The target is a polyketide synthase.

Target sequence: MPVQLTATEIEQWLVGRVVAYGKIQADDFTVDTPLAELGLDSVYALTLCGDIEDEFQLEVDPTIVWDHPTIRELAEGILQRAEE

Starting antibody Fv, numbered sequentially along each chain: VH: QVQLVQSGAEVKKPGASVKVSCKASGYTFTRYFMHWVRQAPGQGLEWMGYIRLKSGRAKYHQNFKDRVTMTRDTSISTAYMELSRLRSDDTAVYYCARLHKRNRLGPALYYWGQGTTVTVSS VL: DIVMSQSPSSLSASVGDRVTITCKSSQSLLYSGGNYNKLAWYQQKPGKSPKLLIYWASNRASGVPDRFSGSGSGTDFTLTISSLQPEDFATYYCQQNQGSYTFGQGTKLEIK

Here is the predicted structure of the unmutated complex.
């Protein structure tokens, strides 16, 4: 049976990306904290989209970050697009 | 049936360029990235980069970034890799490769072209 | 880049032998959000394209015989062929797929 990523695994990867950008520490937010509060300006939003594309080998429109305004919602959005 | 069919063998002189093609069939071309990997005679596999086939944006390994250009023509489902300023140590078999389904097997290369031999000799 | 080191570079074994090939990475390949490692194994026979054997360190690709298994986590990984068959004569490569897709240098398996 093929192994697939879960939304929870994508969430944890996204937490790691946000922490790696150096604007906020892991214990200062949750997966439900709005992305706008995580210090993601337009430059970091584009960086995150590029990291998503590279990690999941799928193209995403930068609007994905605004259409899914929390880590939890973004993880679901990534999973949905990967399954399309 | 997914197929990746590459262009034929090429013989080039140092300083020239080569453009290898990879024609895809059996799936929606722009849904997947295309990777390029080469293998010099008697040597291991060397990853060169990939191209996002919908947008045309590419990511190159740093060893190739100054000499490689990856492009595509979506109307004929064909990806291209062009390597310029060829040296004798660019003699290799060049492969295109694609992941299985997105997110099912992770980023492992499942479908491979048959390879294109490029010989660079003076 | 993450450096991938395979050992041995070559080995000879007999049909029926258990064969072990190792691969070490310069950085952990364990995905912190899950329990999988970003490591694949490929088989390549002379004159042929590589064939995927194992993805995520331990999962057999479709159509790969049960005698092939992958194990390990973090930086240390192993490909095992439990009972070597004549058709297993090939070169085996590990590959990290955490960003830059680099390969190990390969292990050539010769059957006595």
């Amino acid at each position: 049976m093929p192994v697939q990523l879960t939304a929870t695994e994508i969430e944890q990867w996204l937490v790691g990306r946000v922490v790696a950008y150096g604007k906020i520490q892991a214990d200062d937010f949750t997966v439900d904290t709005p992305l706008a509060e995580l210090g993601l300006d337009s430059v970091y939003a584009l960086t995150l989209c590029g990291d998503i594309e590279d990690e999941f080998q799928l193209e995403v429109d930068p609007t994905i970050v605004w259409d899914h305004p929390t880590i939890r919602e973004l993880a679901e959005g990534i999973l949905q697009r990967a399954e399309e | 049936q997914v197929q990746l069919v590459q262009s034929g063998a090429e013989v080039k002189k140092p300083g020239a360029s080569v453009k290898v093609s990879c024609k895809a069939s059996g799936y929606t071309f722009t849904r997947y990235f295309m990777h390029w990997v080469r293998q010099a005679p008697g040597q291991g596999l060397e990853w060169m980069g990939y191209i996002r086939l919908k947008s045309g944006r590419a990511k190159y390994h740093q060893n190739f970034k100054d000499r490689v250009t990856m492009t595509r023509d979506t109307s004929i489902s064909t990806a291209y890799m062009e390597l310029s300023r060829l040296r004798s140590d660019d003699t290799a078999v060049y492969y295109c490769a694609r992941l299985h389904k997105r997110n099912r097997l992770g980023p492992a290369l499942y479908y491979w072209g048959q390879g294109t031999t490029v010989t660079v000799s003076s | 880049d993450i450096v991938m080191s395979q050992s041995p570079s070559s080995l000879s074994a007999s049909v029926g032998d258990r064969v072990t090939i190792t691969c070490k990475s310069s950085q952990s390949l364990l995905y912190s959000g899950g329990n999988y490692n970003k490591l694949a194994w490929y088989q390549q026979k002379p004159g042929k394209s590589p064939k995927l054997l194992i993805y995520w360190a331990s999962n057999r690709a479709s159509g790969v015989p049960d005698r092939f298994s992958g194990s390990g986590s973090g930086t240390d990984f192993t490909l095992t062929i439990s009972s070597l068959q004549p058709e297993d004569f090939a070169t085996y490569y590990c590959q990290q797929n955490q960003g830059s897709y680099t390969f190990g240098q390969g292990t050539k398996l010769e059957i006595k």

All structures and binding effects described here are computed predictions, not experimental observations.

With the starting design as the parent, the first variant combines heavy-chain F33→H and K54→P. F33, in CDR-H1, lies against target E53, Q57, L58 and E59, while K54, in CDR-H2, hydrogen-bonds to E59 through its backbone. The pair is predicted to be deleterious and is dropped. No reliable binding pose emerges. Histidine offers less nonpolar surface, and proline constrains the loop and lacks a backbone NH, so either edit could be responsible.

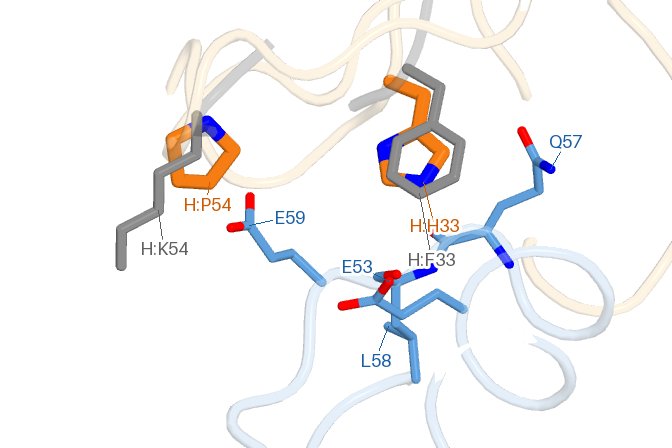
Heavy-chain F33→H and K54→P near target E53, Q57, L58 and E59, with old side chains gray, new ones orange and target residues blue. Each close-up shows one of several predicted models, with close polar atoms joined by dashes; the discussion ignores those that don't recur across predictions.

Light-chain Y55→L replaces a framework tyrosine that hydrogen-bonds to the backbone of target V3. The edit is predicted to be neutral, and the parent stays. Leucine makes no persistent contact with the target, which suggests that the hydrogen bond adds little in this setting.

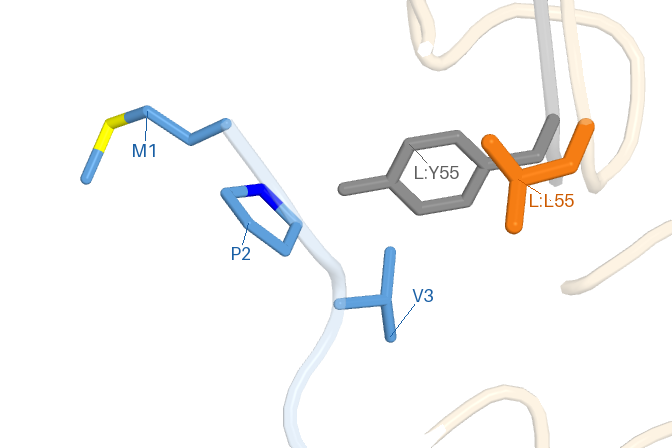
Light-chain Y55→L beside target M1, P2 and V3.

In CDR-L1, light-chain G33→A adds a methyl group where glycine only grazes target E9, Q12 and W13. Its predicted effect is neutral, so glycine is retained. Alanine rests against E9 and Q12, but elsewhere heavy-chain R102 loses its hydrogen bond to the backbone of target E84. The two changes may offset each other, or both may be minor.

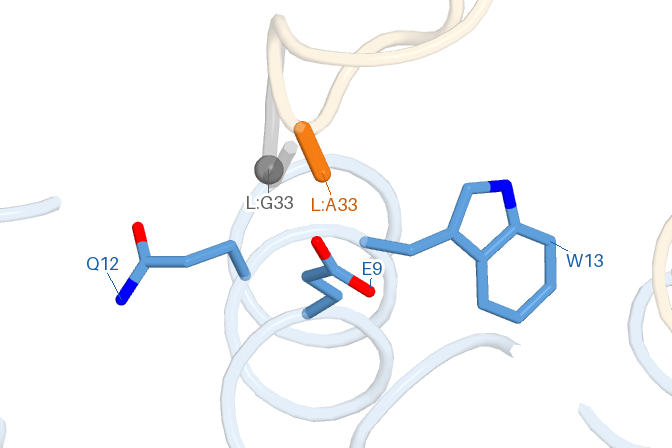
Light-chain G33→A with target E9, Q12 and W13.

Heavy-chain N103→F puts an aromatic ring in CDR-H3, where asparagine contacts target A82. Predicted binding is essentially unchanged, and the edit is not kept. Phenylalanine finds no stable partner. Instead, heavy-chain R104 meets target A82 and hydrogen-bonds to its backbone, while heavy-chain R102 reaches target P2 and releases the E84 backbone. Light-chain Y36 also loses touch with target L5. The loop appears to redistribute its contacts without a net gain.

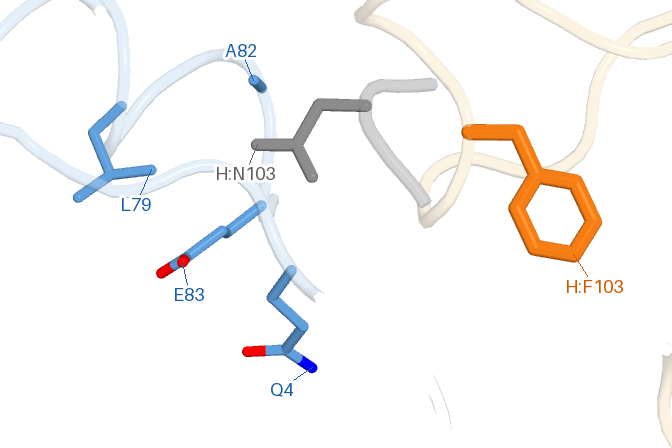
Heavy-chain N103→F among target Q4, L79, A82 and E83.

The edit Y50→W enlarges a heavy-chain CDR-H2 residue that hydrogen-bonds to target D54 and leans on Q57. This variant is predicted to be deleterious, and tyrosine stays. Tryptophan touches D54 but keeps neither original interaction. Heavy-chain R104 gains contacts with target F56, L58 and the Q57 backbone, while heavy-chain R102 loses its bond to target E84 and light-chain Y36 leaves target L5. The tyrosine hydroxyl is probably better placed for the aspartate than anything the bulkier indole offers.

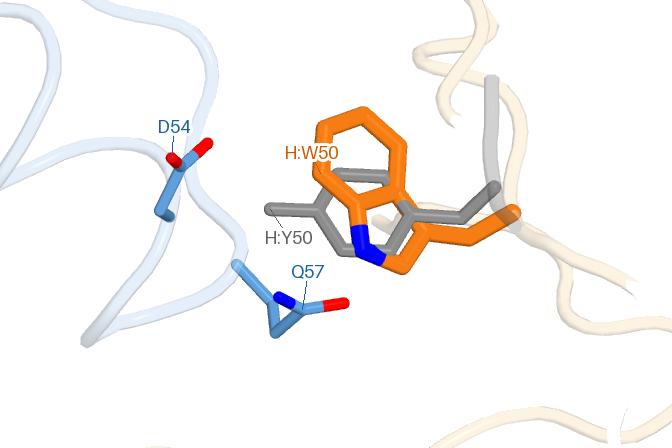
Heavy-chain Y50→W next to target D54 and Q57.

Heavy-chain F33→S and Y50→H shrink two aromatic residues at once. In the parent, F33 covers target E53 and Q57 through E59, and Y50 engages D54 and Q57. The combination is predicted to be strongly deleterious and is discarded. The complex cannot be modelled with confidence. Losing both large rings around target Q57 plausibly removes much of the close fit there, though the share of each edit is unknown.

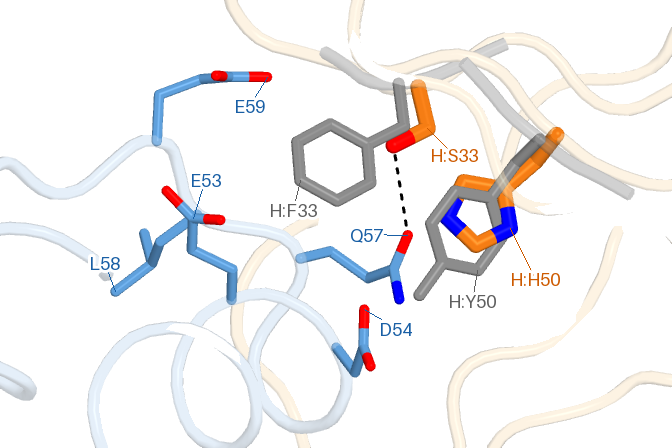
Heavy-chain F33→S and Y50→H with target E53, D54, Q57, L58 and E59.

Heavy-chain R102→M removes the charge from a CDR-H3 residue that hydrogen-bonds to the backbone of target R81 and E84. The prediction is neutral, leaving the parent in place. Methionine settles against target F56 and A82. Light-chain Y36 gains a hydrogen bond to target E9, and light-chain Y55 loses its bond to the V3 backbone. Nonpolar packing seems able to stand in for arginine's polar contacts here.

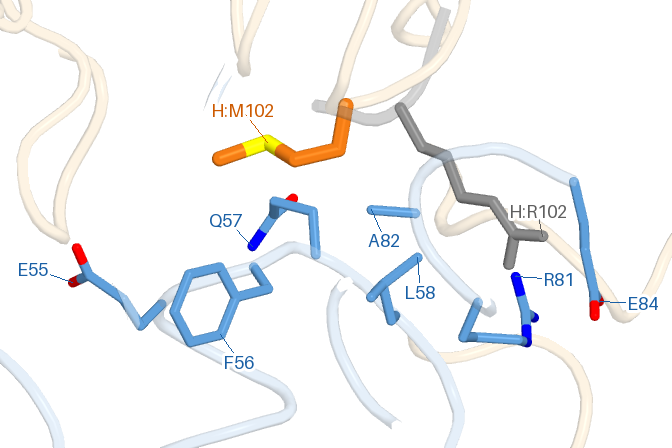
Heavy-chain R102→M near target F56, R81, A82 and E84.

Two light-chain CDR-L2 edits, W56→F and N59→V, come together. W56 lies along target V3, Q4 and L5, and N59 touches V3. Jointly they are predicted to be neutral, and neither is carried forward. Both new side chains contact only V3. The wider reach of tryptophan may be dispensable, or the more hydrophobic valine may compensate for its loss.

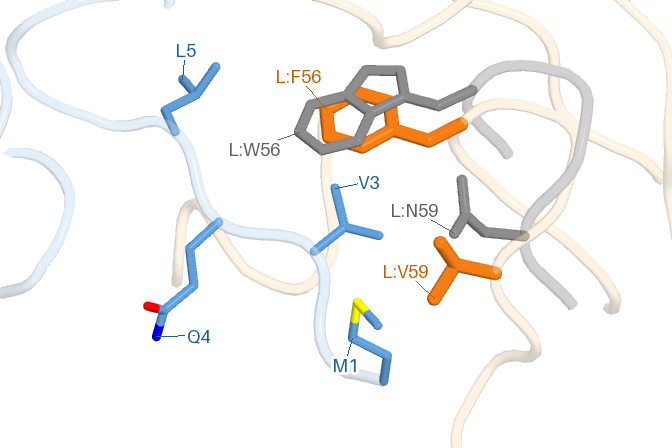
Light-chain W56→F and N59→V beside target M1, V3, Q4 and L5.

Heavy-chain F33→K and R104→K place lysines where phenylalanine meets target E53, Q57, L58 and E59 and where the CDR-H3 arginine meets Q4. A strongly deleterious effect is predicted, so the parent stands. The variant has no dependable pose. Despite the acidic residues nearby, a flexible lysine may be a poor substitute for a flat ring. That reading fits the other F33 replacements, but each is accompanied by a second edit.

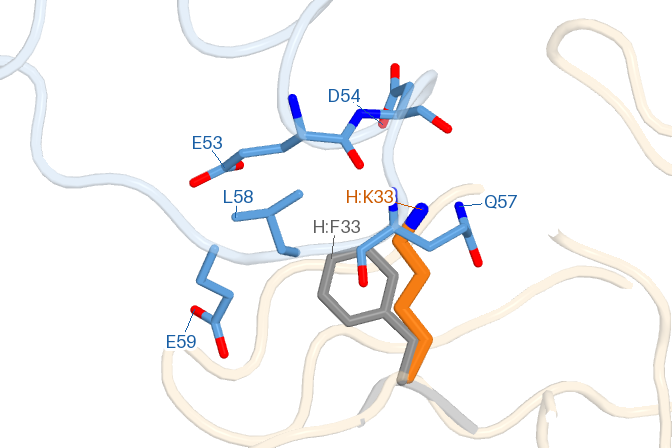
Heavy-chain F33→K, with the variant laid onto the parent's pose, near target E53, D54, Q57, L58 and E59.

The next variant pairs heavy-chain K59→H, in CDR-H2, with light-chain K38→E, in CDR-L1. These lysines form salt bridges with target D54 and E55, respectively. The pair is predicted to be deleterious and is not adopted. Its pose is too uncertain to assign contacts. Histidine is mostly uncharged and glutamate would face another carboxylate, so a poorer charge match with this acidic stretch is a likely cause.

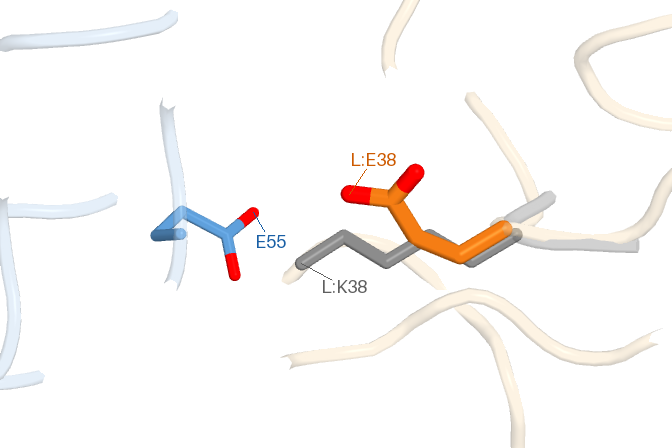
Light-chain K38→E and target E55.

Heavy-chain L53→T, in CDR-H2, accompanies light-chain Y36→R, in CDR-L1. L53 only brushes target E59, and Y36 rests on target L5. This variant is predicted to be beneficial and becomes the parent. Threonine remains peripheral, whereas arginine keeps the L5 contact, hydrogen-bonds to the Q4 backbone and lies against E9, forming a salt bridge. A long cationic side chain seems well suited to this mixture of nonpolar, backbone and acidic groups, although its effect is not separated from that of T53.

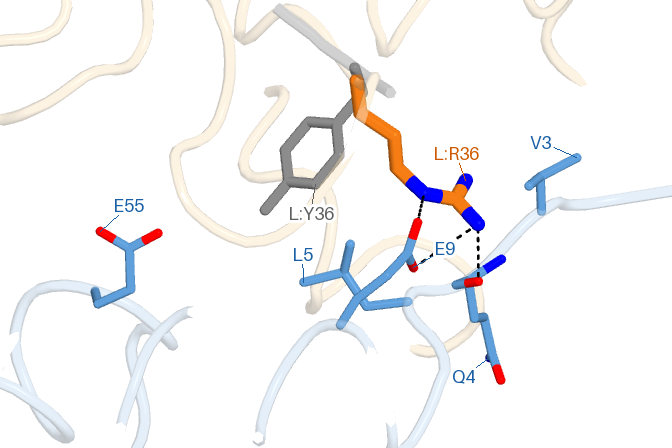
Light-chain Y36→R among target V3, Q4, L5, E9 and E55.

Heavy-chain N103→M and light-chain G33→H alter two residues at the margin of the new parent's interface. N103 now skims target V3, and G33 skims E9, Q12 and W13. Together the edits are predicted to be strongly deleterious, and both are dropped. No trustworthy pose is available to explain the loss. The earlier parent tolerates phenylalanine at heavy-chain 103 and alanine at light-chain 33, so crowding by the larger histidine is one possibility, but methionine cannot be excluded.

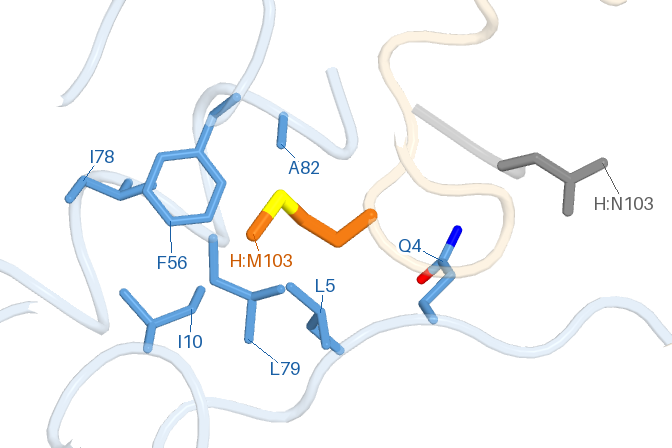
Heavy-chain N103→M, with the variant laid onto the parent's pose, near target Q4, L5, I10, F56, I78, L79 and A82.

Heavy-chain K54→R exchanges one basic residue for another at a position that touches target E59 and hydrogen-bonds to it through the backbone. The exchange is predicted to be neutral, and lysine remains. Arginine preserves both interactions, and heavy-chain N103 regains contact with target A82. Because the hydrogen bond uses the main chain, it is probably indifferent to so conservative an edit.

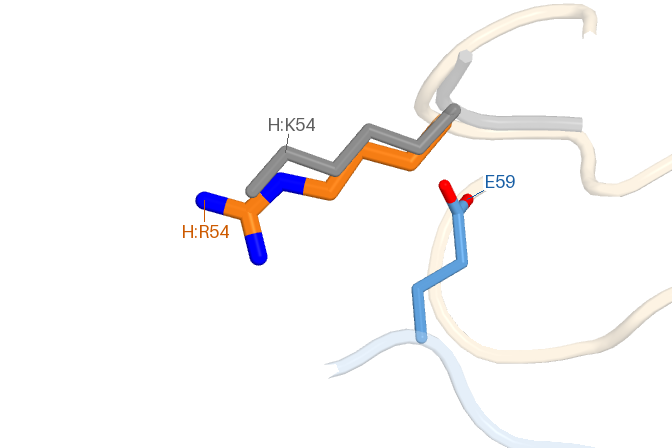
Heavy-chain K54→R beside target E59.

Light-chain Y55→L is tried again, now in a parent carrying heavy-chain T53 and light-chain R36. Here tyrosine both touches target V3 and hydrogen-bonds to its backbone. The edit is predicted to be beneficial and is carried forward. Leucine hardly reaches V3, but light-chain R36 gains contact with target M1 and a hydrogen bond to the P2 backbone. Light-chain N59 bonds to the M1 backbone, while light-chain W56 loses contact with target Q4. The smaller residue may let the start of the target chain settle against R36, which would explain why the same edit is neutral in the starting design.

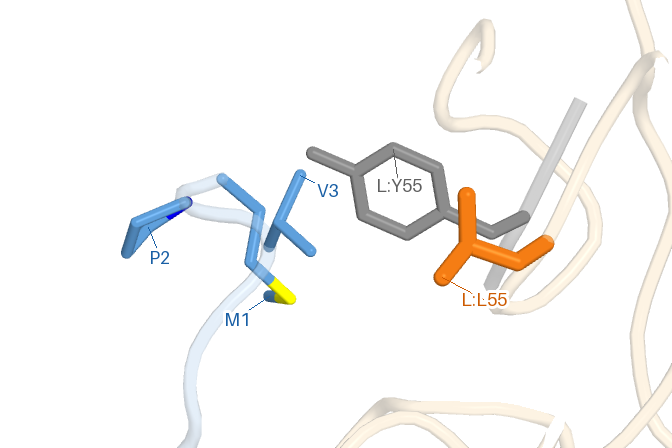
Light-chain Y55→L with target M1, P2 and V3.

Heavy-chain L105→Y, in CDR-H3, is combined with light-chain Y31→W, in CDR-L1. In the parent, L105 contacts target L5, F56 and A82, and Y31 contacts L5, W13 and E55. The predicted effect is beneficial, and both edits enter the parent. Y105 holds no lasting contact, whereas W31 spreads across target L5, E9, W13, E55 and F56 and hydrogen-bonds to E55. The indole, with its broad face and NH donor, is the more plausible source of the gain, though neither edit is tested alone.

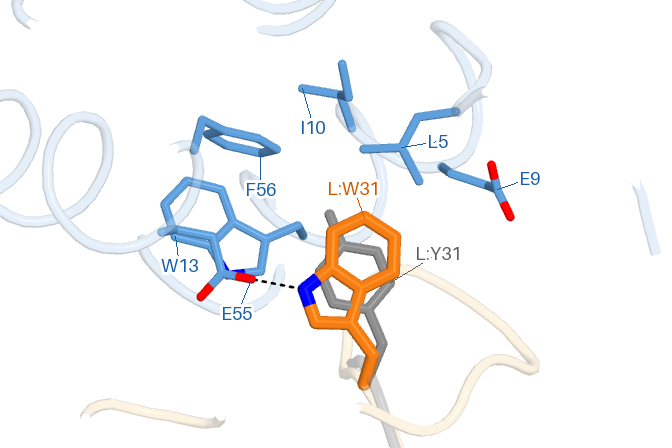
Light-chain Y31→W among target L5, E9, I10, W13, E55 and F56.

Heavy-chain R31→K and Y105→V change a CDR-H1 residue that only grazes target E84 and a CDR-H3 residue with no consistent partner. The variant is predicted to be neutral and is not retained. Lysine stays at the fringe of E84, and valine touches target L5. Heavy-chain F33 regains contact with target E53, while light-chain R36 loses a hydrogen bond to the V3 backbone. Neither edited position appears to contribute much in this parent.

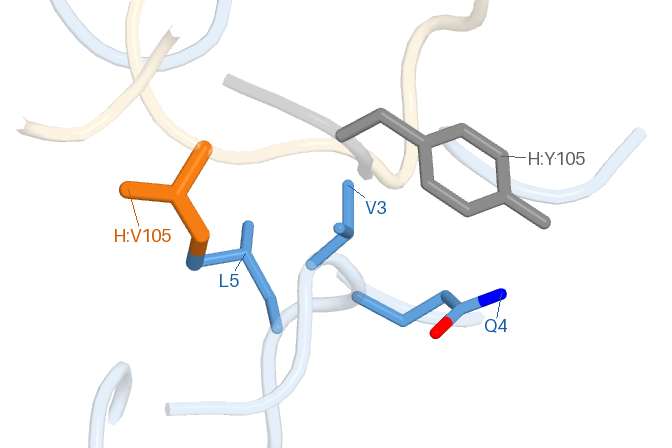
Heavy-chain Y105→V, with the parent laid onto the variant's pose, near target V3, Q4 and L5.

The best design of the series carries heavy-chain L53→T and L105→Y with light-chain Y31→W, Y36→R and Y55→L. It is predicted to bind far better than the starting design, and its interface is modelled with confidence.

Final sequence: VH: QVQLVQSGAEVKKPGASVKVSCKASGYTFTRYFMHWVRQAPGQGLEWMGYIRTKSGRAKYHQNFKDRVTMTRDTSISTAYMELSRLRSDDTAVYYCARLHKRNRYGPALYYWGQGTTVTVSS VL: DIVMSQSPSSLSASVGDRVTITCKSSQSLLWSGGNRNKLAWYQQKPGKSPKLLILWASNRASGVPDRFSGSGSGTDFTLTISSLQPEDFATYYCQQNQGSYTFGQGTKLEIK

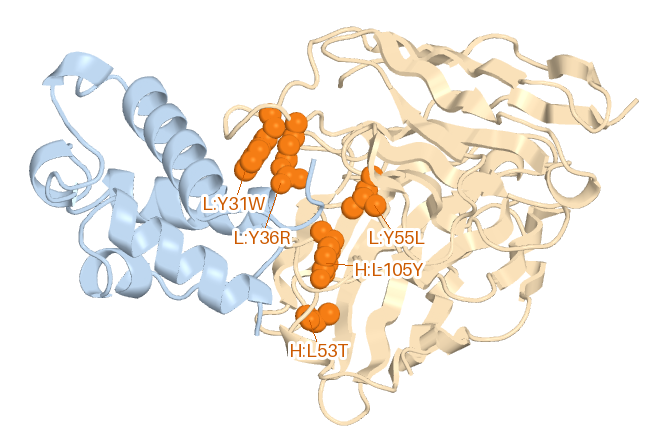
The whole final complex, with the target pale blue, the binder pale orange and side chains that differ from the start as orange spheres.

The predictions favor a binder that surrounds the target's largely acidic E53–E59 stretch with rings, hydrogen-bonding groups and positive charge. Heavy-chain F33, Y50 and L99 pack around target Q57, which hydrogen-bonds to heavy-chain H35 and light-chain Y101. At heavy-chain 50, tyrosine is preferred to tryptophan, probably for its bond to target D54. Heavy-chain R52 and R57 and light-chain K38 supply salt bridges, while the backbone of heavy-chain K54 and S55 holds target E59.

Toward the start of the target chain, the favored combination is a broad aromatic at light-chain 31, a long basic residue at light-chain 36 and, in that context, leucine rather than tyrosine at light-chain 55. There is more latitude at heavy-chain 102, where arginine and methionine serve about equally, and at light-chain 56 and 59, which jointly accept phenylalanine and valine.

The predictions disfavor variants that replace heavy-chain F33 with a polar or charged residue, put proline at heavy-chain 54, remove the lysines facing target D54 and E55, or combine light-chain H33 with heavy-chain M103. These cautions all rest on paired edits, so they apply most firmly to the combinations tested.